The target is the ferric uptake regulation protein from Chlorobiaceae.

Target sequence: MLTQNRKKNTRERHEQARQAESIFKASMKEEGYRCTQERLTVLREIYESDSHLDADEIFVRLKKKNISISRATVYHTLDLLFKFHLVNKIDLGHKHTHYEKSYGVGNHLHIICEQCDRVVEVHSDELNRILDTLCEQNGFSLGSFSLQVFAKCQSEGKKGKCNLKAIAEKH

Starting binder sequence: GDERYPMSLDELLNIGEYFAFEYLGLGRGMSRRERRRLARAYERFVRREFPVFRDPDARVEFSEREAERLFERFLREYRRRQ

All structures and binding effects described here were computed with a model rather than measured.

## Trial 1: L13Y+E64I

The binder changes L13Y+E64I were expected to give a much weaker binder. L13, on the first helix, had grazed target R34, while E64, on the third, had rested on target A72 and hydrogen-bonded to H76. Isoleucine cannot make that bond, but without a reliable model of the complex, neither change could be singled out.

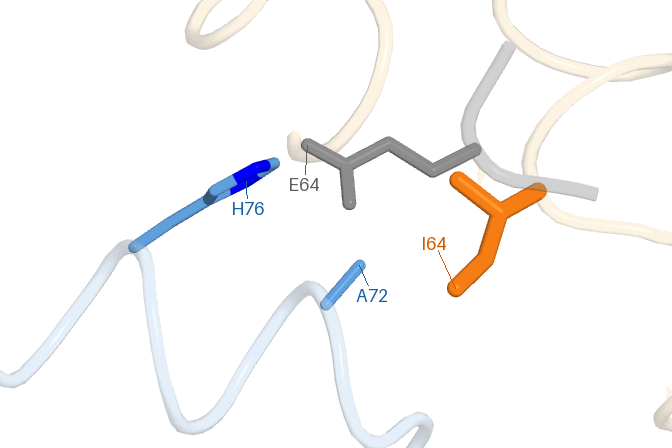
E64I near target A72 and H76, with the old side chain gray, the new one orange and target residues blue. The close-ups each come from a single predicted structure, whose polar contacts are dashed; some don't hold up in repeat predictions, and the text doesn't count them.

## Trial 2: Y18T

Y18T was predicted to weaken binding. On the first helix, Y18 had lain against target H76 and hydrogen-bonded to D79. No dependable pose emerged, but threonine was probably too short to replace either contact.

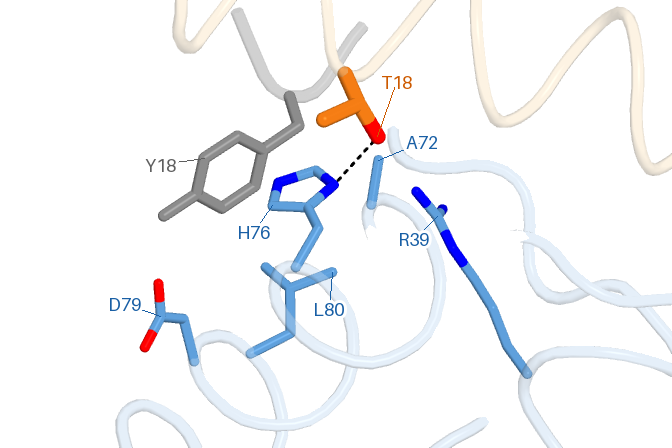
Y18T with target H76, D79 and L80.

## Trial 3: R35K

With R35K, the design was expected to be a stronger binder, and it became the parent sequence. Like arginine, this second-helix lysine formed a salt bridge with target E31 and hydrogen-bonded to its backbone, but it leaned on G32 instead of E31. Elsewhere, binder E3 gained a salt bridge to target R71 and Y5 gained hydrogen bonds to S68 and I69, while binder E11 and R32 each gave up a contact. The benefit may have come from this wider adjustment.

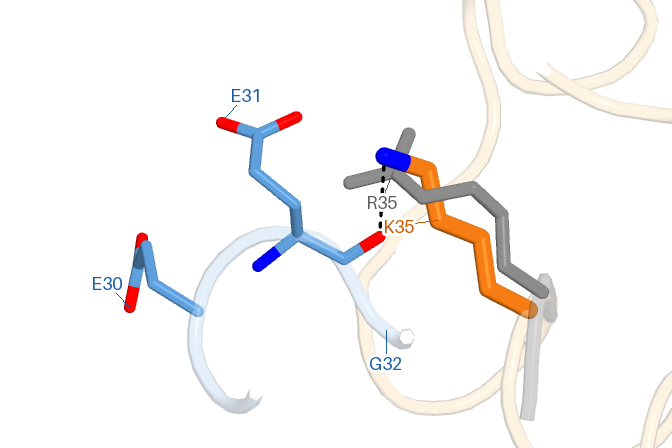
R35K beside target E30, E31 and G32.

## Trial 4: E22Q+E64D

A much weaker binder was predicted for E22Q+E64D. First-helix E22 had touched target Y33 and L80, hydrogen-bonded to Y33 and paired with K83. Glutamine removed the charge for that pairing, and aspartate shortened the reach of position 64 toward target H76. Either could explain why no credible complex was modelled.

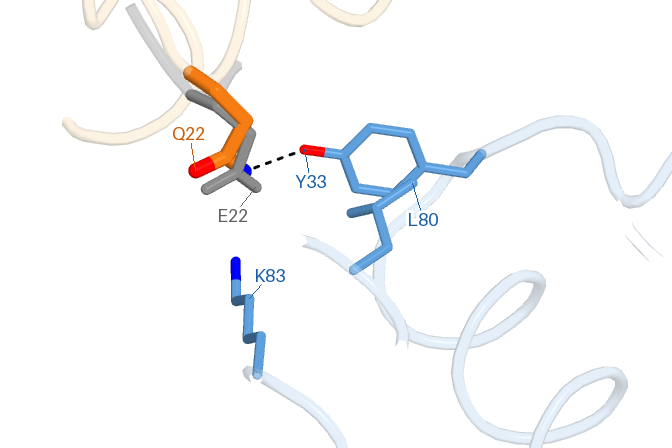
E22Q with target Y33, L80 and K83.

## Trial 5: I15Y

I15Y was expected to be a far weaker binder than the parent sequence. I15, on the first helix, had nestled against target A72 and H76. The variant could not be placed with confidence, perhaps because an aromatic ring did not fit against that helix.

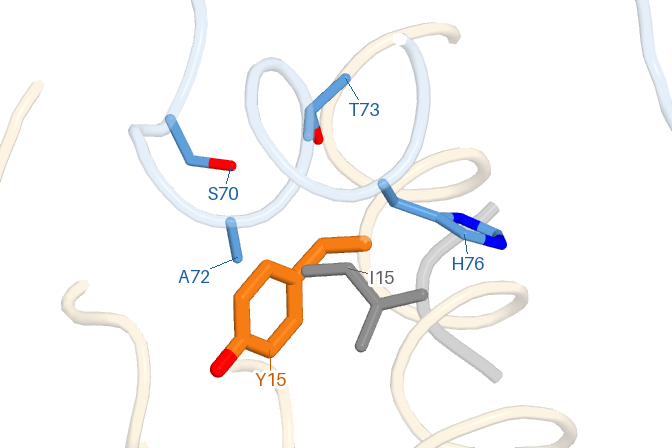
I15Y facing target A72, T73 and H76.

## Trial 6: Y18M

Predicted binding fell sharply with Y18M. In the parent sequence, the tyrosine covered target H76, D79 and L80 and hydrogen-bonded to D79. Methionine, which yielded no reliable pose, is hydrophobic but lacks both ring and hydroxyl. Together with Y18T, this suggested a need for one or both features.

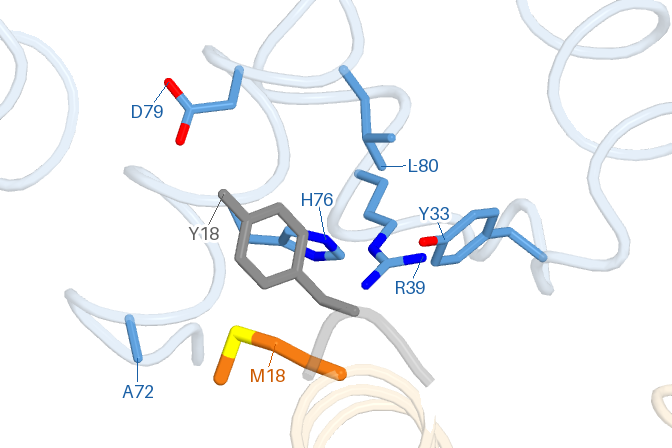
Y18M among target Y33, H76, D79 and L80.

## Trial 7: N14Q

N14Q was expected to bind about as well as the parent sequence and was not kept. First-helix N14 had hydrogen-bonded to target T36 and R39. The longer glutamine kept the bond to T36 and lay against both residues but lost the bonds to R39, so the added packing may have offset the loss.

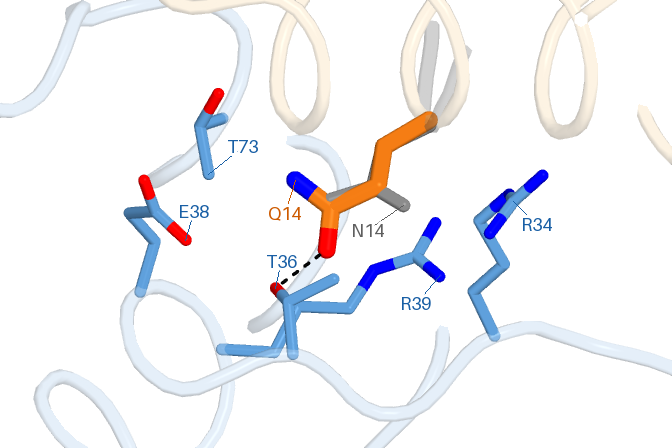
N14Q near target T36 and R39.

## Trial 8: I15H+K35I

Combining I15H+K35I gave what was expected to be a much weaker binder. Histidine put a polar ring where I15 had met target A72 and H76, and isoleucine removed the charge that had paired with target E31. Both were plausible liabilities, and the uncertain pose did not separate them.

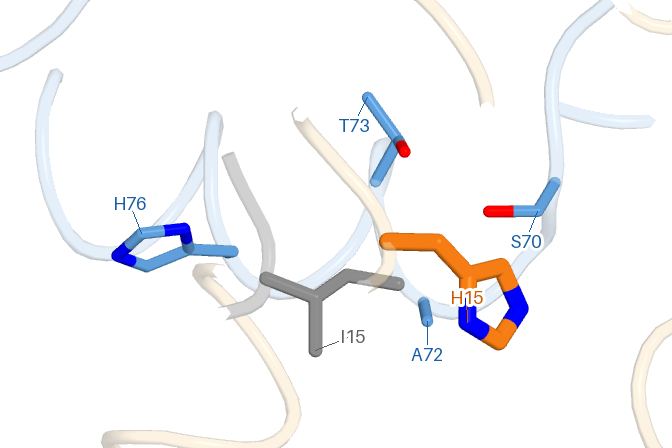
I15H facing target A72, T73 and H76.

## Trial 9: Y18F+R32G

Y18F+R32G was also predicted to bind far more weakly, with no trustworthy pose. Phenylalanine kept the ring but lacked the hydroxyl for target D79. Glycine removed binder R32's salt bridge to target E30 and may have loosened the second helix, so the hydroxyl's own importance remained unsettled.

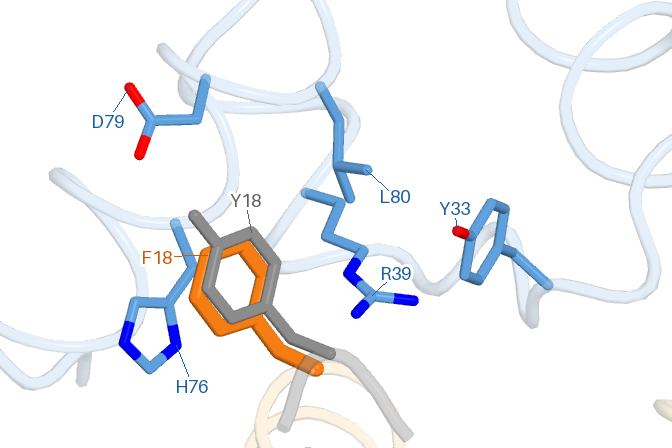
Y18F with target H76, D79 and L80.

## Trial 10: E22D

The expected result of E22D was a weaker binder. Aspartate still paired with target K83, but it lost the contacts with Y33 and L80 and sat near the like-charged D79. Binder I15 also slipped off target A72, although E17 gained a salt bridge to R34. Charge alone seemed insufficient without glutamate's reach.

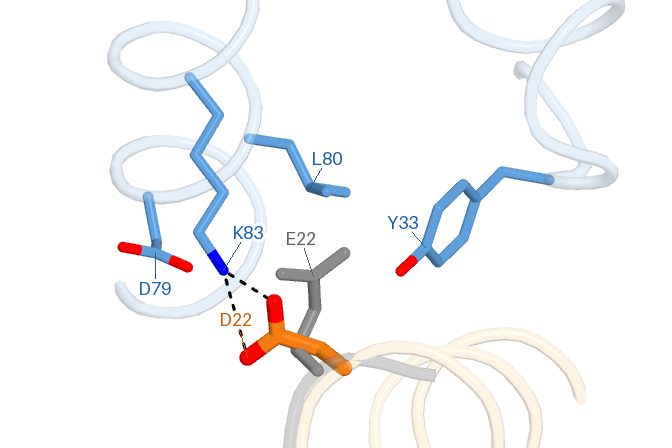
E22D among target Y33, D79, L80 and K83.

## Trial 11: A39L+E64T

A39L+E64T was expected to be a stronger binder and became the parent sequence. On the second helix, leucine brushed target G32 and R34, where alanine had made no steady contact. T64 stayed on target A72 but let go of H76, suggesting that this hydrogen bond was dispensable. Binder N14 gained a hydrogen bond to target R34 as E43 lost its salt bridge there, and Y5 settled against target S68. Neither change could be credited alone.

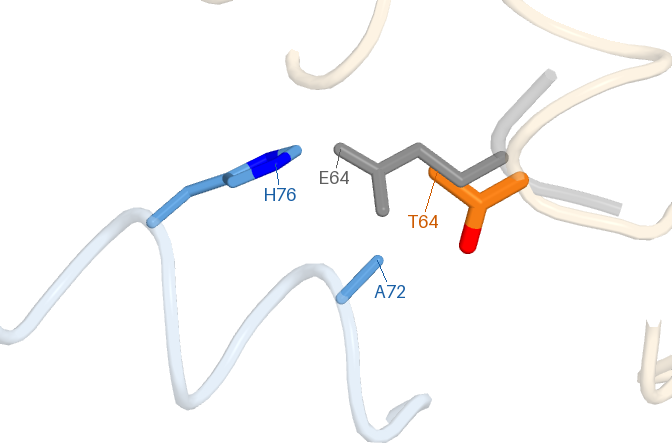
E64T beside target A72 and H76.

## Trial 12: K35P

K35P made for a much weaker predicted binder. Proline only grazed target G32, losing lysine's salt bridge and hydrogen bond to E31. Binder Y5, E17 and R32 lost packing too, possibly because proline, which cannot donate a backbone hydrogen bond, disturbed the second helix.

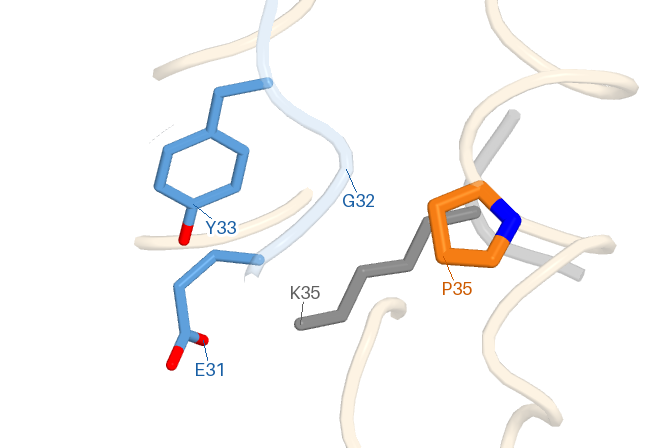
K35P near target E31, G32 and Y33.

## Trial 13: E17R+L39N

A far weaker binder was expected from E17R+L39N. First-helix E17 had lain along target Y33 and R34, bonded to the R34 backbone and paired with R39. Reversing its charge beside two arginines probably caused repulsion. However, no convincing pose was found, and asparagine's replacement of the lightly touching L39 may also have mattered.

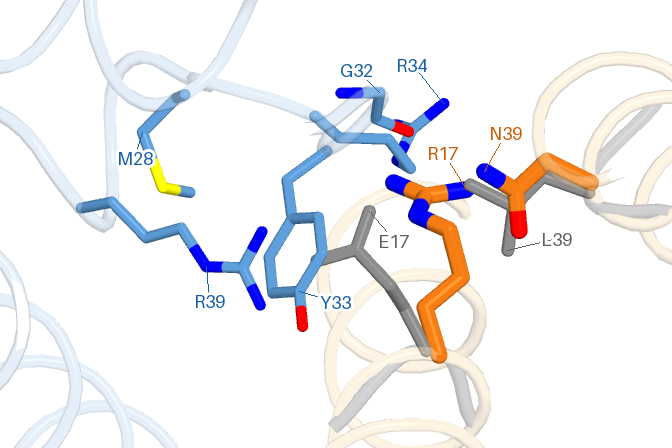
E17R+L39N laid onto the earlier design's pose, with target G32, Y33, R34 and R39.

## Trial 14: D10Q+L13E

D10Q+L13E, both on the first helix, greatly reduced predicted binding. D10 had paired with target R34 and rested on T36, whereas glutamine only skimmed T36, Q37 and E38. E13 took over the salt bridge to R34 in place of leucine's packing. Binder Y5, S8 and N14 also lost contacts, so relocating the charge apparently did not preserve the surrounding network.

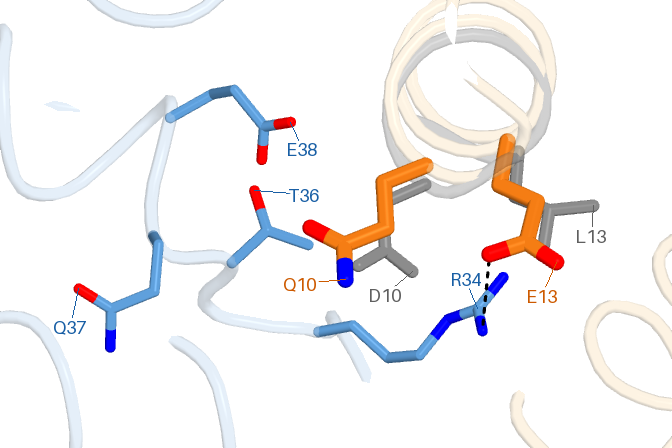
D10Q+L13E with target R34, T36, Q37 and E38.

## Trial 15: N14D+Y23R

With N14D+Y23R, a stronger binder was expected, and this became the parent sequence. D14 kept the hydrogen bond to target T36 and formed salt bridges with both R34 and R39, despite lying near E38. Position 23, on the same helix, made no steady target contact before or after. The new salt bridges offered the likelier explanation, though N14D was not tested alone.

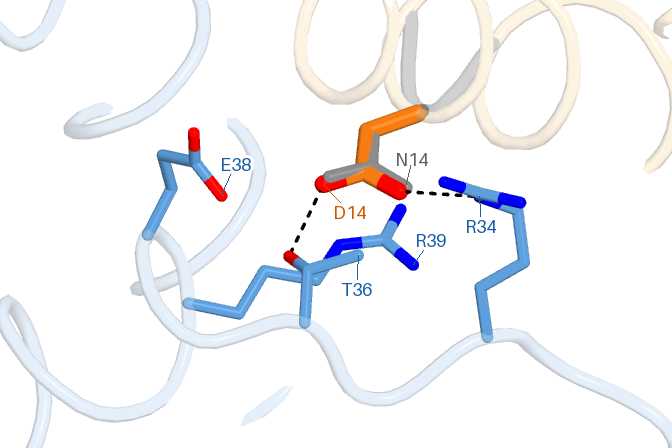
N14D among target R34, T36, E38 and R39.

## Trial 16: D10E+E11L

D10E+E11L was expected to be a much weaker binder and gave no reliable pose. D10E kept the charge facing target R34. The neighboring E11 had hydrogen-bonded to target T73 and to both the side chain and backbone of S70, bonds that a leucine side chain cannot make.

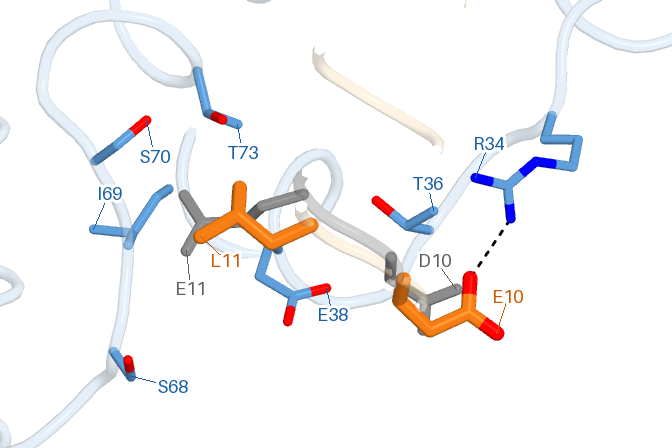
D10E+E11L with target R34, T36, E38, S70 and T73.

## Trial 17: D10E

D10E alone left predicted binding essentially unchanged and was not kept. Glutamate preserved the salt bridge to target R34, giving up the packing on T36 but also the closeness to like-charged E38. This tolerance pointed to E11L as the main cause of the previous trial's loss.

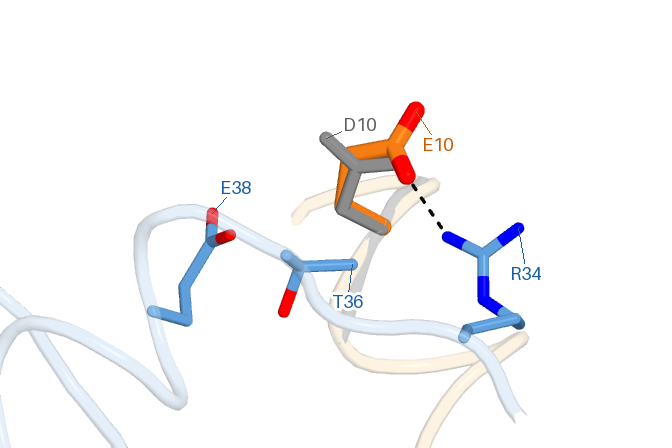
D10E near target R34, T36 and E38.

## What the target wants from a binder

The best design came from trial 15 and carried N14D+Y23R+R35K+A39L+E64T. It was expected to be a much stronger binder than the starting design, with a confidently modelled interface.

Final binder sequence: GDERYPMSLDELLDIGEYFAFERLGLGRGMSRREKRRLLRAYERFVRREFPVFRDPDARVEFSTREAERLFERFLREYRRRQ

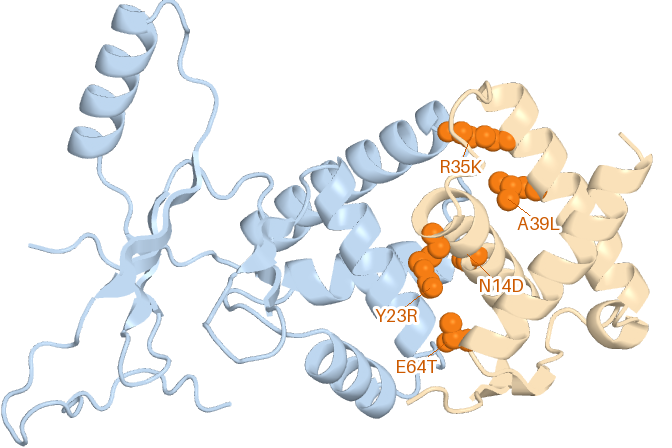
The final complex, with the target pale blue, the binder pale orange and side chains that differ from the start as orange spheres.

The predictions favored a first helix that presented acids at positions 10, 14 and 17 to target R34 and R39, with either aspartate or glutamate serving at 10. They also favored E11 for hydrogen bonds to target S70 and T73, a compact hydrophobic I15 against A72 and H76, Y18 across H76, D79 and L80, and E22 reaching Y33 and K83. Around this helix, the preferred design placed Y5 on the target's S68–S70 loop, K35 at E31, L39 near G32 and R34, and T64 on A72, the last two supported only as a pair.

The predictions argued against a bulky ring at binder position 15, replacing Y18, shortening E22 and proline at 35. Evidence from combined changes also discouraged a hydrophobic side chain at 11 and, less directly, removing or reversing the charges at 10, 17 and 22.